# Tuning an antibody Fv against a lipocalin/fatty-acid binding domain protein

The target, a lipocalin/cytosolic fatty-acid binding domain-containing protein from Panagrolaimidae: MDAFIGKWEHVECENFDAYMKQIGVGMIQRKMAGALKPTITYEKNGNKWKITVASSVKNTVTEFELDVEFEETTPDGRKAKSTFHFENGKLIQIQKSDKDSRFERWIEGDHLITTGECEGVKYKRVNKRV

The starting Fv: VH: QVQLVQSGAEVKKPGSSVKVSCKASGGSSNGGFNVFSWVRQAPGQGLEWMGGILLLYGYTNYAQKFQGRVTITADESTSTAYMELSSLRSEDTAVYYCARSYGEIGMDVWGQGTTVTVSS VL: DIQMTQSPSSVSTSVGDRVTITCRASQDIGDGLAWYQQKPGKAPKLLIYDFDILHSGVPSRFSGSGSGTDFTLTISTLQPEDFATYYCQQEFQLPLTFGGGTKVDIK

Modelled complex:
Amino acid sequence: MDAFIGKWEHVECENFDAYMKQIGVGMIQRKMAGALKPTITYEKNGNKWKITVASSVKNTVTEFELDVEFEETTPDGRKAKSTFHFENGKLIQIQKSDKDSRFERWIEGDHLITTGECEGVKYKRVNKRV
Amino acid sequence: QVQLVQSGAEVKKPGSSVKVSCKASGGSSNGGFNVFSWVRQAPGQGLEWMGGILLLYGYTNYAQKFQGRVTITADESTSTAYMELSSLRSEDTAVYYCARSYGEIGMDVWGQGTTVTVSS
Amino acid sequence: DIQMTQSPSSVSTSVGDRVTITCRASQDIGDGLAWYQQKPGKAPKLLIYDFDILHSGVPSRFSGSGSGTDFTLTISTLQPEDFATYYCQQEFQLPLTFGGGTKVDIK
């Protein structure tokens, strides 16, 4: 998992609008969230990981330990319980809320691939190491 | 039940800046789904969307016409949005509205408007 | 940007008349259309969203119809309080854009 450490700029995203609609995000909110191209930074300190999602306006920080459930507020404002697992080169997040989501993240060369899925609707995002 | 109250009217000289506030009070909505938009209306003209902010994460989007001159910010702790327009010109004379969007509903709550007059 | 073209720009009419206002988008916007009413000196008021859903408290004499690029606001039996300017607005993509407005005046 140490390969995730670093800074990753946005390259592309597929089907994110449909995913956001599936989790209950309204149209204006979807268009605003889909228009941003945030940079993602992974940091590690001992057993704790820190993911920073940075935009021109605001940084969002998630801190976690692998295999330890924690509470978060989702980007769309739902309260959720999340657990991160690292298996077979993939960082897996199980996010439980009104509607459950599963995220998978892995590295292909200098590209970070993210998929997210809710009730059969799946999106894919690609970031590139900076 | 949600009400939006804007700051008072302003008279400005060309080349200056104006910052308008919009405070939300009353009524609850679900978390960070709120988007605050700024819409202006020049005298005798129609409505023009300037930009908006997704309150929870501070994500902003600006109409291209205003890119570089407009800054939209928010203070989630006071439920207040701000719009600052710089390098003012006489054609920026208008009523400036803030409006709230939530969930699948359009701009369902509007502030009373703030008149900005730009004159030498 | 998506251009929204309203017609007519104004209409002179009487209480009790049926009023129809049209709005055309420069591209397919699905069902992402809203209608607003504005009286002089007042903020706009949401009437209809998702092209045909009445906002809370809006009288049933207001209705929306259409699809894709062509949308209609209908006032079935005009009341004295309905003399105002009406705007369509697309919520399909950013920037959000409004039609030029339709002024409904007393004949």

The site centres on a helix carrying target Ile28, Gln29 and Met32, flanked by loops bearing Leu36, Lys58 and Pro75. VH Val35 sits against the helix, VH Phe33 reaches target Val25 and Asp76, CDR-H2 extends to the flanking loops, and CDR-L3 covers Ile28, Lys31 and Met32.

Numbering is sequential along each chain. Antibody residues are marked VH or VL, and unmarked residues are the target's. All structures and binding outcomes here are computer predictions, not measurements.

## VH L54V/G58R/Y59Q

This variant is predicted to bind about as well as the start, which remains the baseline. VH Val54 keeps Gln29 and adds Met32, VH Gln59 trades Leu36 for Met32, and VH Arg58 finds no lasting partner. VH Phe33 gains Arg78 but loses its backbone hydrogen bond to Gln29, so gains and losses may cancel.

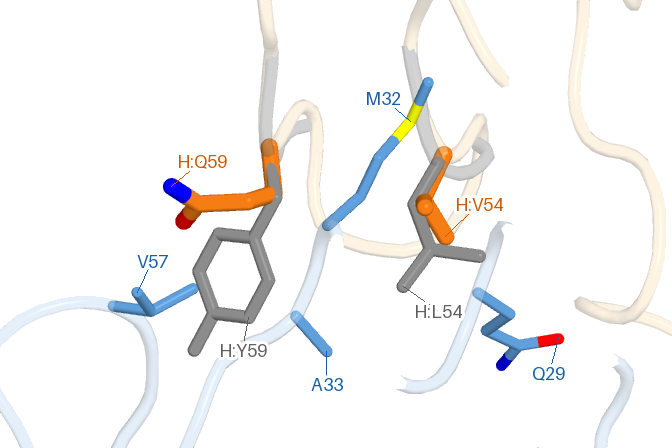
VH Y59Q and L54V near Gln29, Met32 and Val57, with the old binder overlaid on the new pose: old side chains gray, new orange, target blue. Throughout, dashed lines are the polar contacts of just the one model drawn; the text goes by what most predictions agree on, which may be fewer bonds.

## VH Y59N/Y102I and VL E91T

Expected binding is essentially unchanged, and the baseline stays. VH Asn59 exchanges the ring's contact with Leu36 for a hydrogen bond to the Met32 backbone. VH 102 still only grazes Gln29, while VL Thr91 lets go of Ile28. The new polar contact may offset the lost packing.

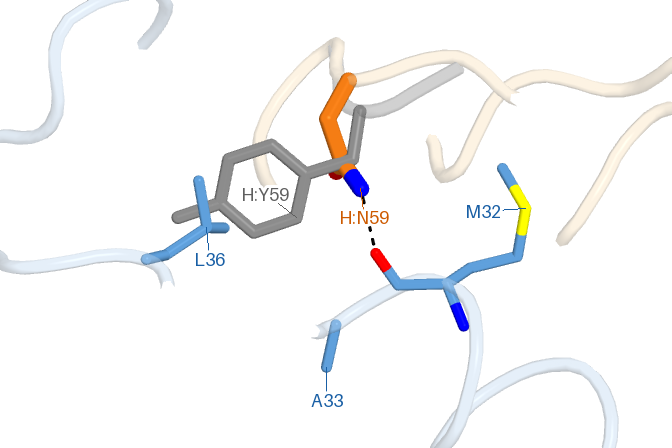
VH Y59N beside Met32, Ala33 and Leu36, with the old binder overlaid on the new pose.

## VH G52R/G58S/T60N

These swaps are expected to hurt badly and are dropped. All three original residues make only glancing contact, VH Gly52 and Thr60 with Met32 and VH Gly58 with Val57. The variant cannot be placed reliably. Arginine may not fit where glycine sat, but that is conjecture.

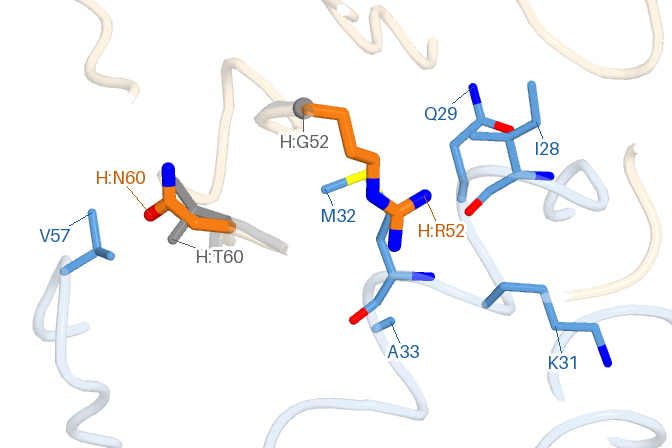
VH G52R and T60N near Ile28, Met32 and Val57, with the variant overlaid on the earlier pose.

## VH Y57H/E104Q and VL L96W

Weaker binding is predicted, so the baseline holds. VH Tyr57 had rested on Pro75 and VL Leu96 on Ile28, with VH Glu104 skimming Gly26. A smaller, more polar ring or a bulky indole could disturb that packing, though the new pose is too uncertain to tell.

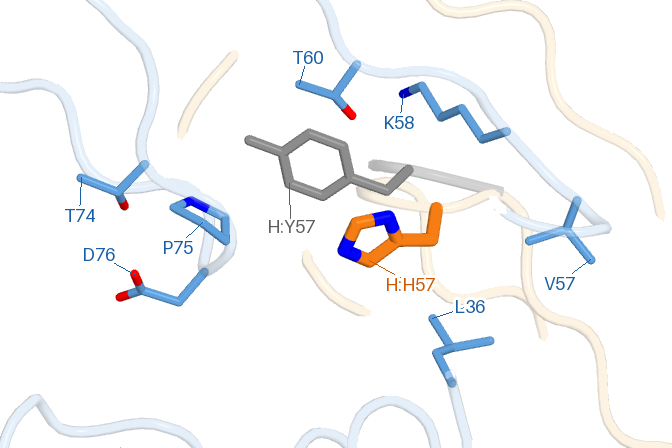
VH Y57H near Leu36, Lys58 and Pro75.

## VH L56I/Y59F and VL F92Y

This combination is predicted to bind more tightly and becomes the baseline. VH Phe59, lacking the hydroxyl, contacts Ala35 as well as Leu36. VH Ile56 lies against Pro75, where leucine had offered a backbone hydrogen bond to Lys58. VL Tyr92 loses a backbone bond to Lys31. Better nonpolar packing plausibly outweighs those losses.

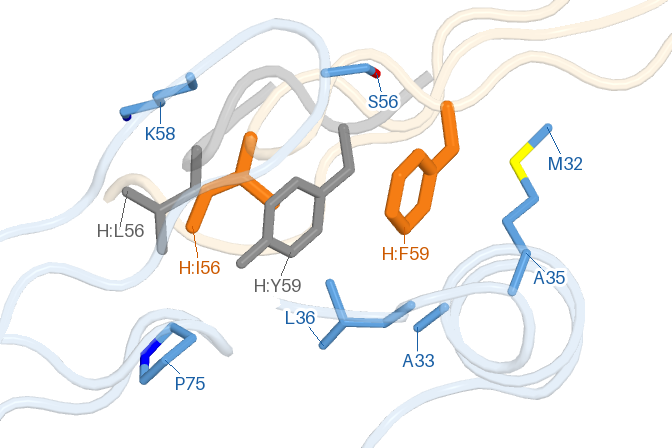
VH Y59F and L56I with Ala35, Leu36, Lys58 and Pro75.

## VH F33K/L54Y and VL Q93I

The swaps are expected to hurt and are not kept. In the baseline, VH Phe33 nestles among Val25, Gln29, Ala33, Pro75 and Asp76, VH Leu54 covers Met32 and Ala33, and VL Gln93 brushes Met27. No dependable pose emerges, but a charged lysine seems a poor substitute for so well-surrounded a ring.

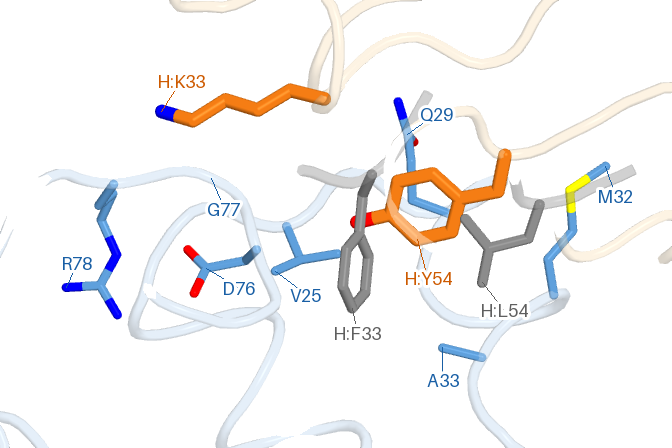
VH F33K and L54Y near Val25, Gln29, Met32 and Asp76.

## VH F59L/Y102A/E104R

Predicted binding tightens, making this the new baseline. VH Leu59 retains Leu36 but releases Ala35, VH Ala102 removes a ring that did little, and VH Arg104 settles against Gly24. Elsewhere, VH Phe33 reaches Met20 while losing its bond to Gln29, and VH Asn61 meets Met32. The benefit may come from this overall reseating.

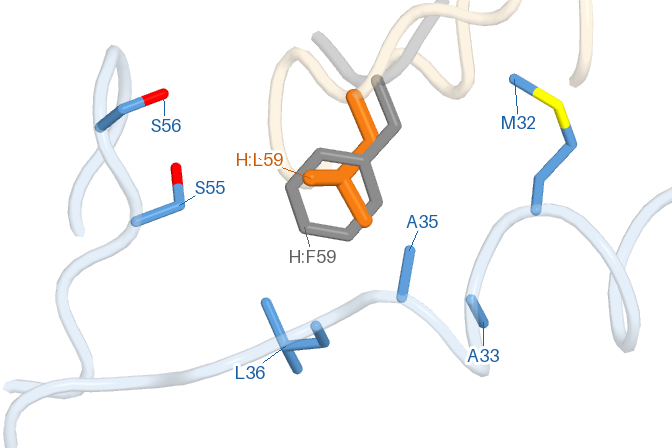
VH F59L beside Met32, Ala35 and Leu36.

## VH G32K/I56W and VL E91F

This variant is predicted to bind more weakly and is set aside. VH Lys32 leans on Pro75, but VH Trp56 gives up both Pro75 and the backbone bond to Lys58 that isoleucine makes in this baseline. VL Phe91 shifts from Ile28 to Met27. VH Phe33 regains its Gln29 bond but loses Met20 and Ala33, and VH Tyr57 loses Leu36, suggesting the added bulk displaces its neighbours.

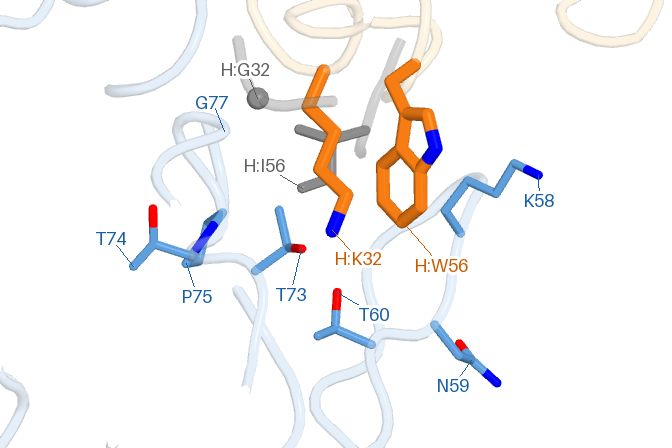
VH G32K and I56W around Lys58, Thr60 and Pro75.

## VH L55W/R104N and VL L96P

The baseline stands, as these swaps are expected to hurt. VH Trp55 finds no stable contact, VH Asn104 bonds backbone to backbone with Gly24, and VL Pro96 touches Met27 and Ile28. The cost may lie elsewhere: VH Tyr57 loses its backbone bond to Ser55, VH Phe33 leaves Met20, and VL Glu91 leaves Ile28.

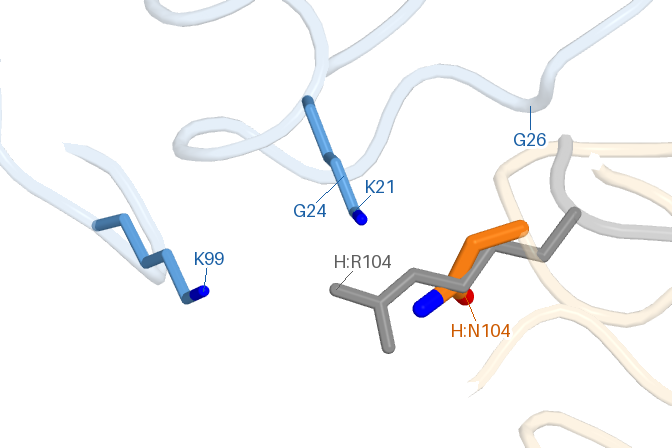
VH R104N near Lys21, Gly24 and Gly26.

## VH L55T/S101F/A102R

Much weaker binding is predicted, and nothing is carried forward. VH Phe101 contacts Ile28 just as serine did, VH Arg102 merely skims Gln29, and VH Thr55 has no consistent partner. The recently gained contacts with Met20, Met32 and Gly24 disappear, perhaps because the enlarged CDR-H3 fits poorly against the helix.

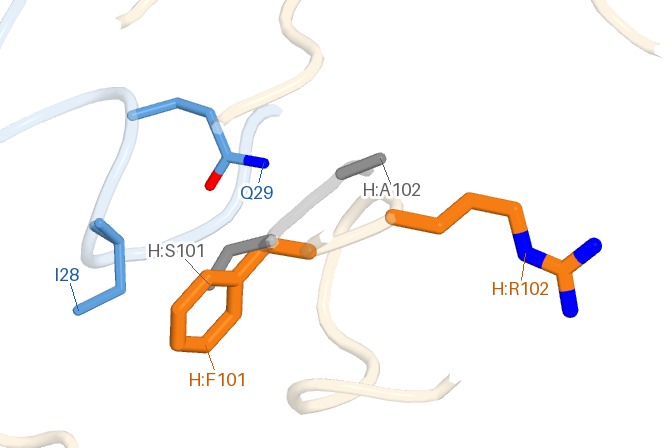
VH S101F and A102R beside Ile28 and Gln29.

## VH G58A/S101A/I105S

These swaps are expected to help, and the baseline takes all three. The VH Ala58 methyl turns a glancing approach to Val57 into real packing. VH Ala101 stays against Ile28 without a hydroxyl to bury, and VH Ser105 remains peripheral to Gln29. Either alanine could explain the gain, though neither is tested alone.

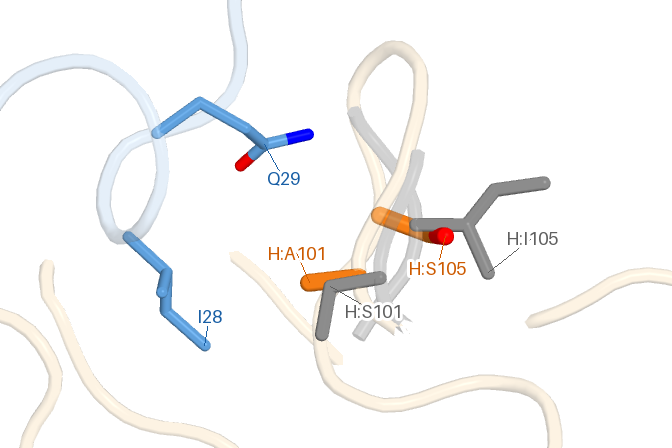
VH S101A and I105S beside Ile28 and Gln29.

## VH I56R/Y57T/L59M

Predicted binding falls sharply, leaving the baseline in place. VH Arg56 loses isoleucine's packing against Thr60 and Pro75 and its backbone bond to Lys58, whose positive charge may also repel it. VH Thr57 keeps Leu36 but forfeits Thr60 and the bond to Ser55. VH Met59 covers Ala35 and Leu36, so the other two swaps are likelier culprits.

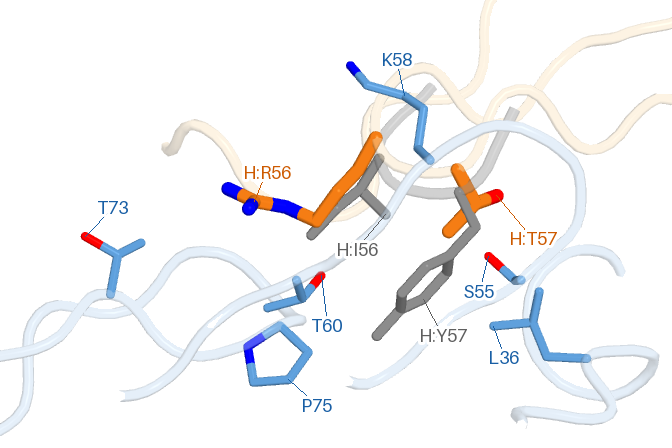
VH Y57T and I56R among Leu36, Ser55, Lys58 and Pro75.

## VH F33Y/L59F and VL E91T

Little change is expected, and the baseline is retained. VH Tyr33 keeps the ring's neighbours except Met20, VH Phe59 regains Ala35, and VL Thr91 contacts Met27 and Ile28 as glutamate did. Added contacts with Val53, Lys58 and Lys31 bring no evident net benefit.

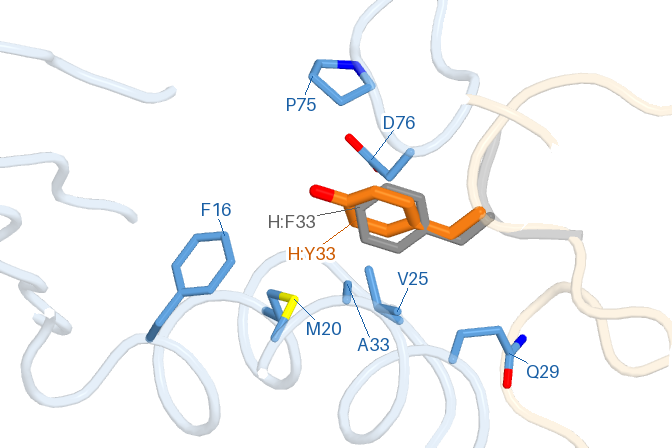
VH F33Y among Met20, Val25, Gln29 and Asp76.

## VH V35T and VL E91M/Y92E

This variant is predicted to bind far more weakly and is discarded, even though VL Glu92 forms a salt bridge with Lys31. VH Thr35 and VL Met91 keep their predecessors' partners, but threonine puts a hydroxyl near greasy Ile28 and Met32, which may be costly. CDR-H2 also loses backbone bonds to Ser55 and Lys58, and VH Phe33 loses Met20.

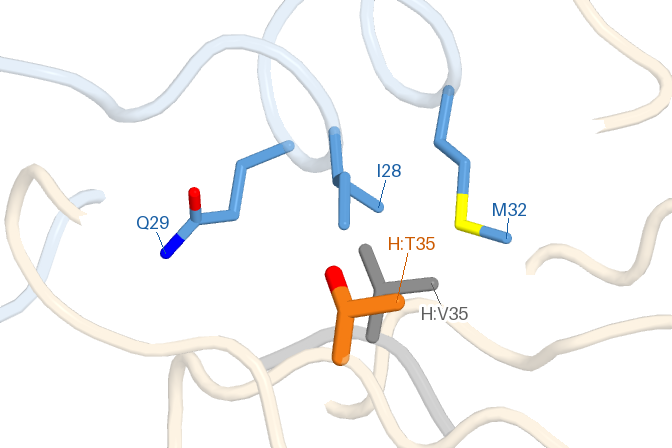
VH V35T against Ile28, Gln29 and Met32.

## The final design

The best design carries VH L56I/G58A/Y59L/S101A/Y102A/E104R/I105S and VL F92Y. It is predicted to bind far more tightly than the start, with moderate confidence in the modelled interface.

Its sequence: VH: QVQLVQSGAEVKKPGSSVKVSCKASGGSSNGGFNVFSWVRQAPGQGLEWMGGILLIYALTNYAQKFQGRVTITADESTSTAYMELSSLRSEDTAVYYCARAAGRSGMDVWGQGTTVTVSS VL: DIQMTQSPSSVSTSVGDRVTITCRASQDIGDGLAWYQQKPGKAPKLLIYDFDILHSGVPSRFSGSGSGTDFTLTISTLQPEDFATYYCQQEYQLPLTFGGGTKVDIK

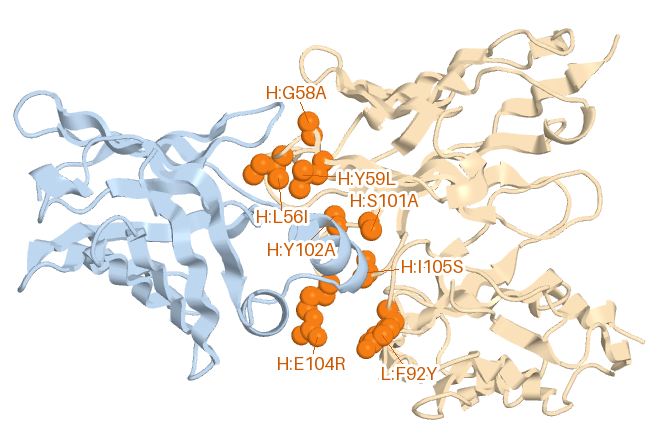
The final complex, target pale blue and binder pale orange, with side chains that differ from the start as orange spheres.

## What this target wants

The predictions favor nonpolar cover for Ile28 and Met32, supplied by VH Val35, Leu54, Ala101 and Met107 and VL Leu94 and Leu96. They favor an aromatic ring at VH 33, between the helix and Pro75. In CDR-H2, the preferred set is Ile56 on Pro75, Tyr57 on Leu36 and Thr60, Ala58 on Val57, and leucine or phenylalanine at 59, with backbone bonds to Ser55 and Lys58 intact.

Small residues at VH 101 and 102 appear to suit the approach to Gln29, with VH Arg104 against Gly24. Salt bridges from VH Glu76 to Lys58 and VL Asp31 to Lys21 complete the modelled interface.

Because swaps came in groups, the cautions are inferences: avoid positive charge at VH 33, bulk at VH 52 and 101, arginine or tryptophan at VH 56, a smaller residue at VH 57, and polarity at VH 35.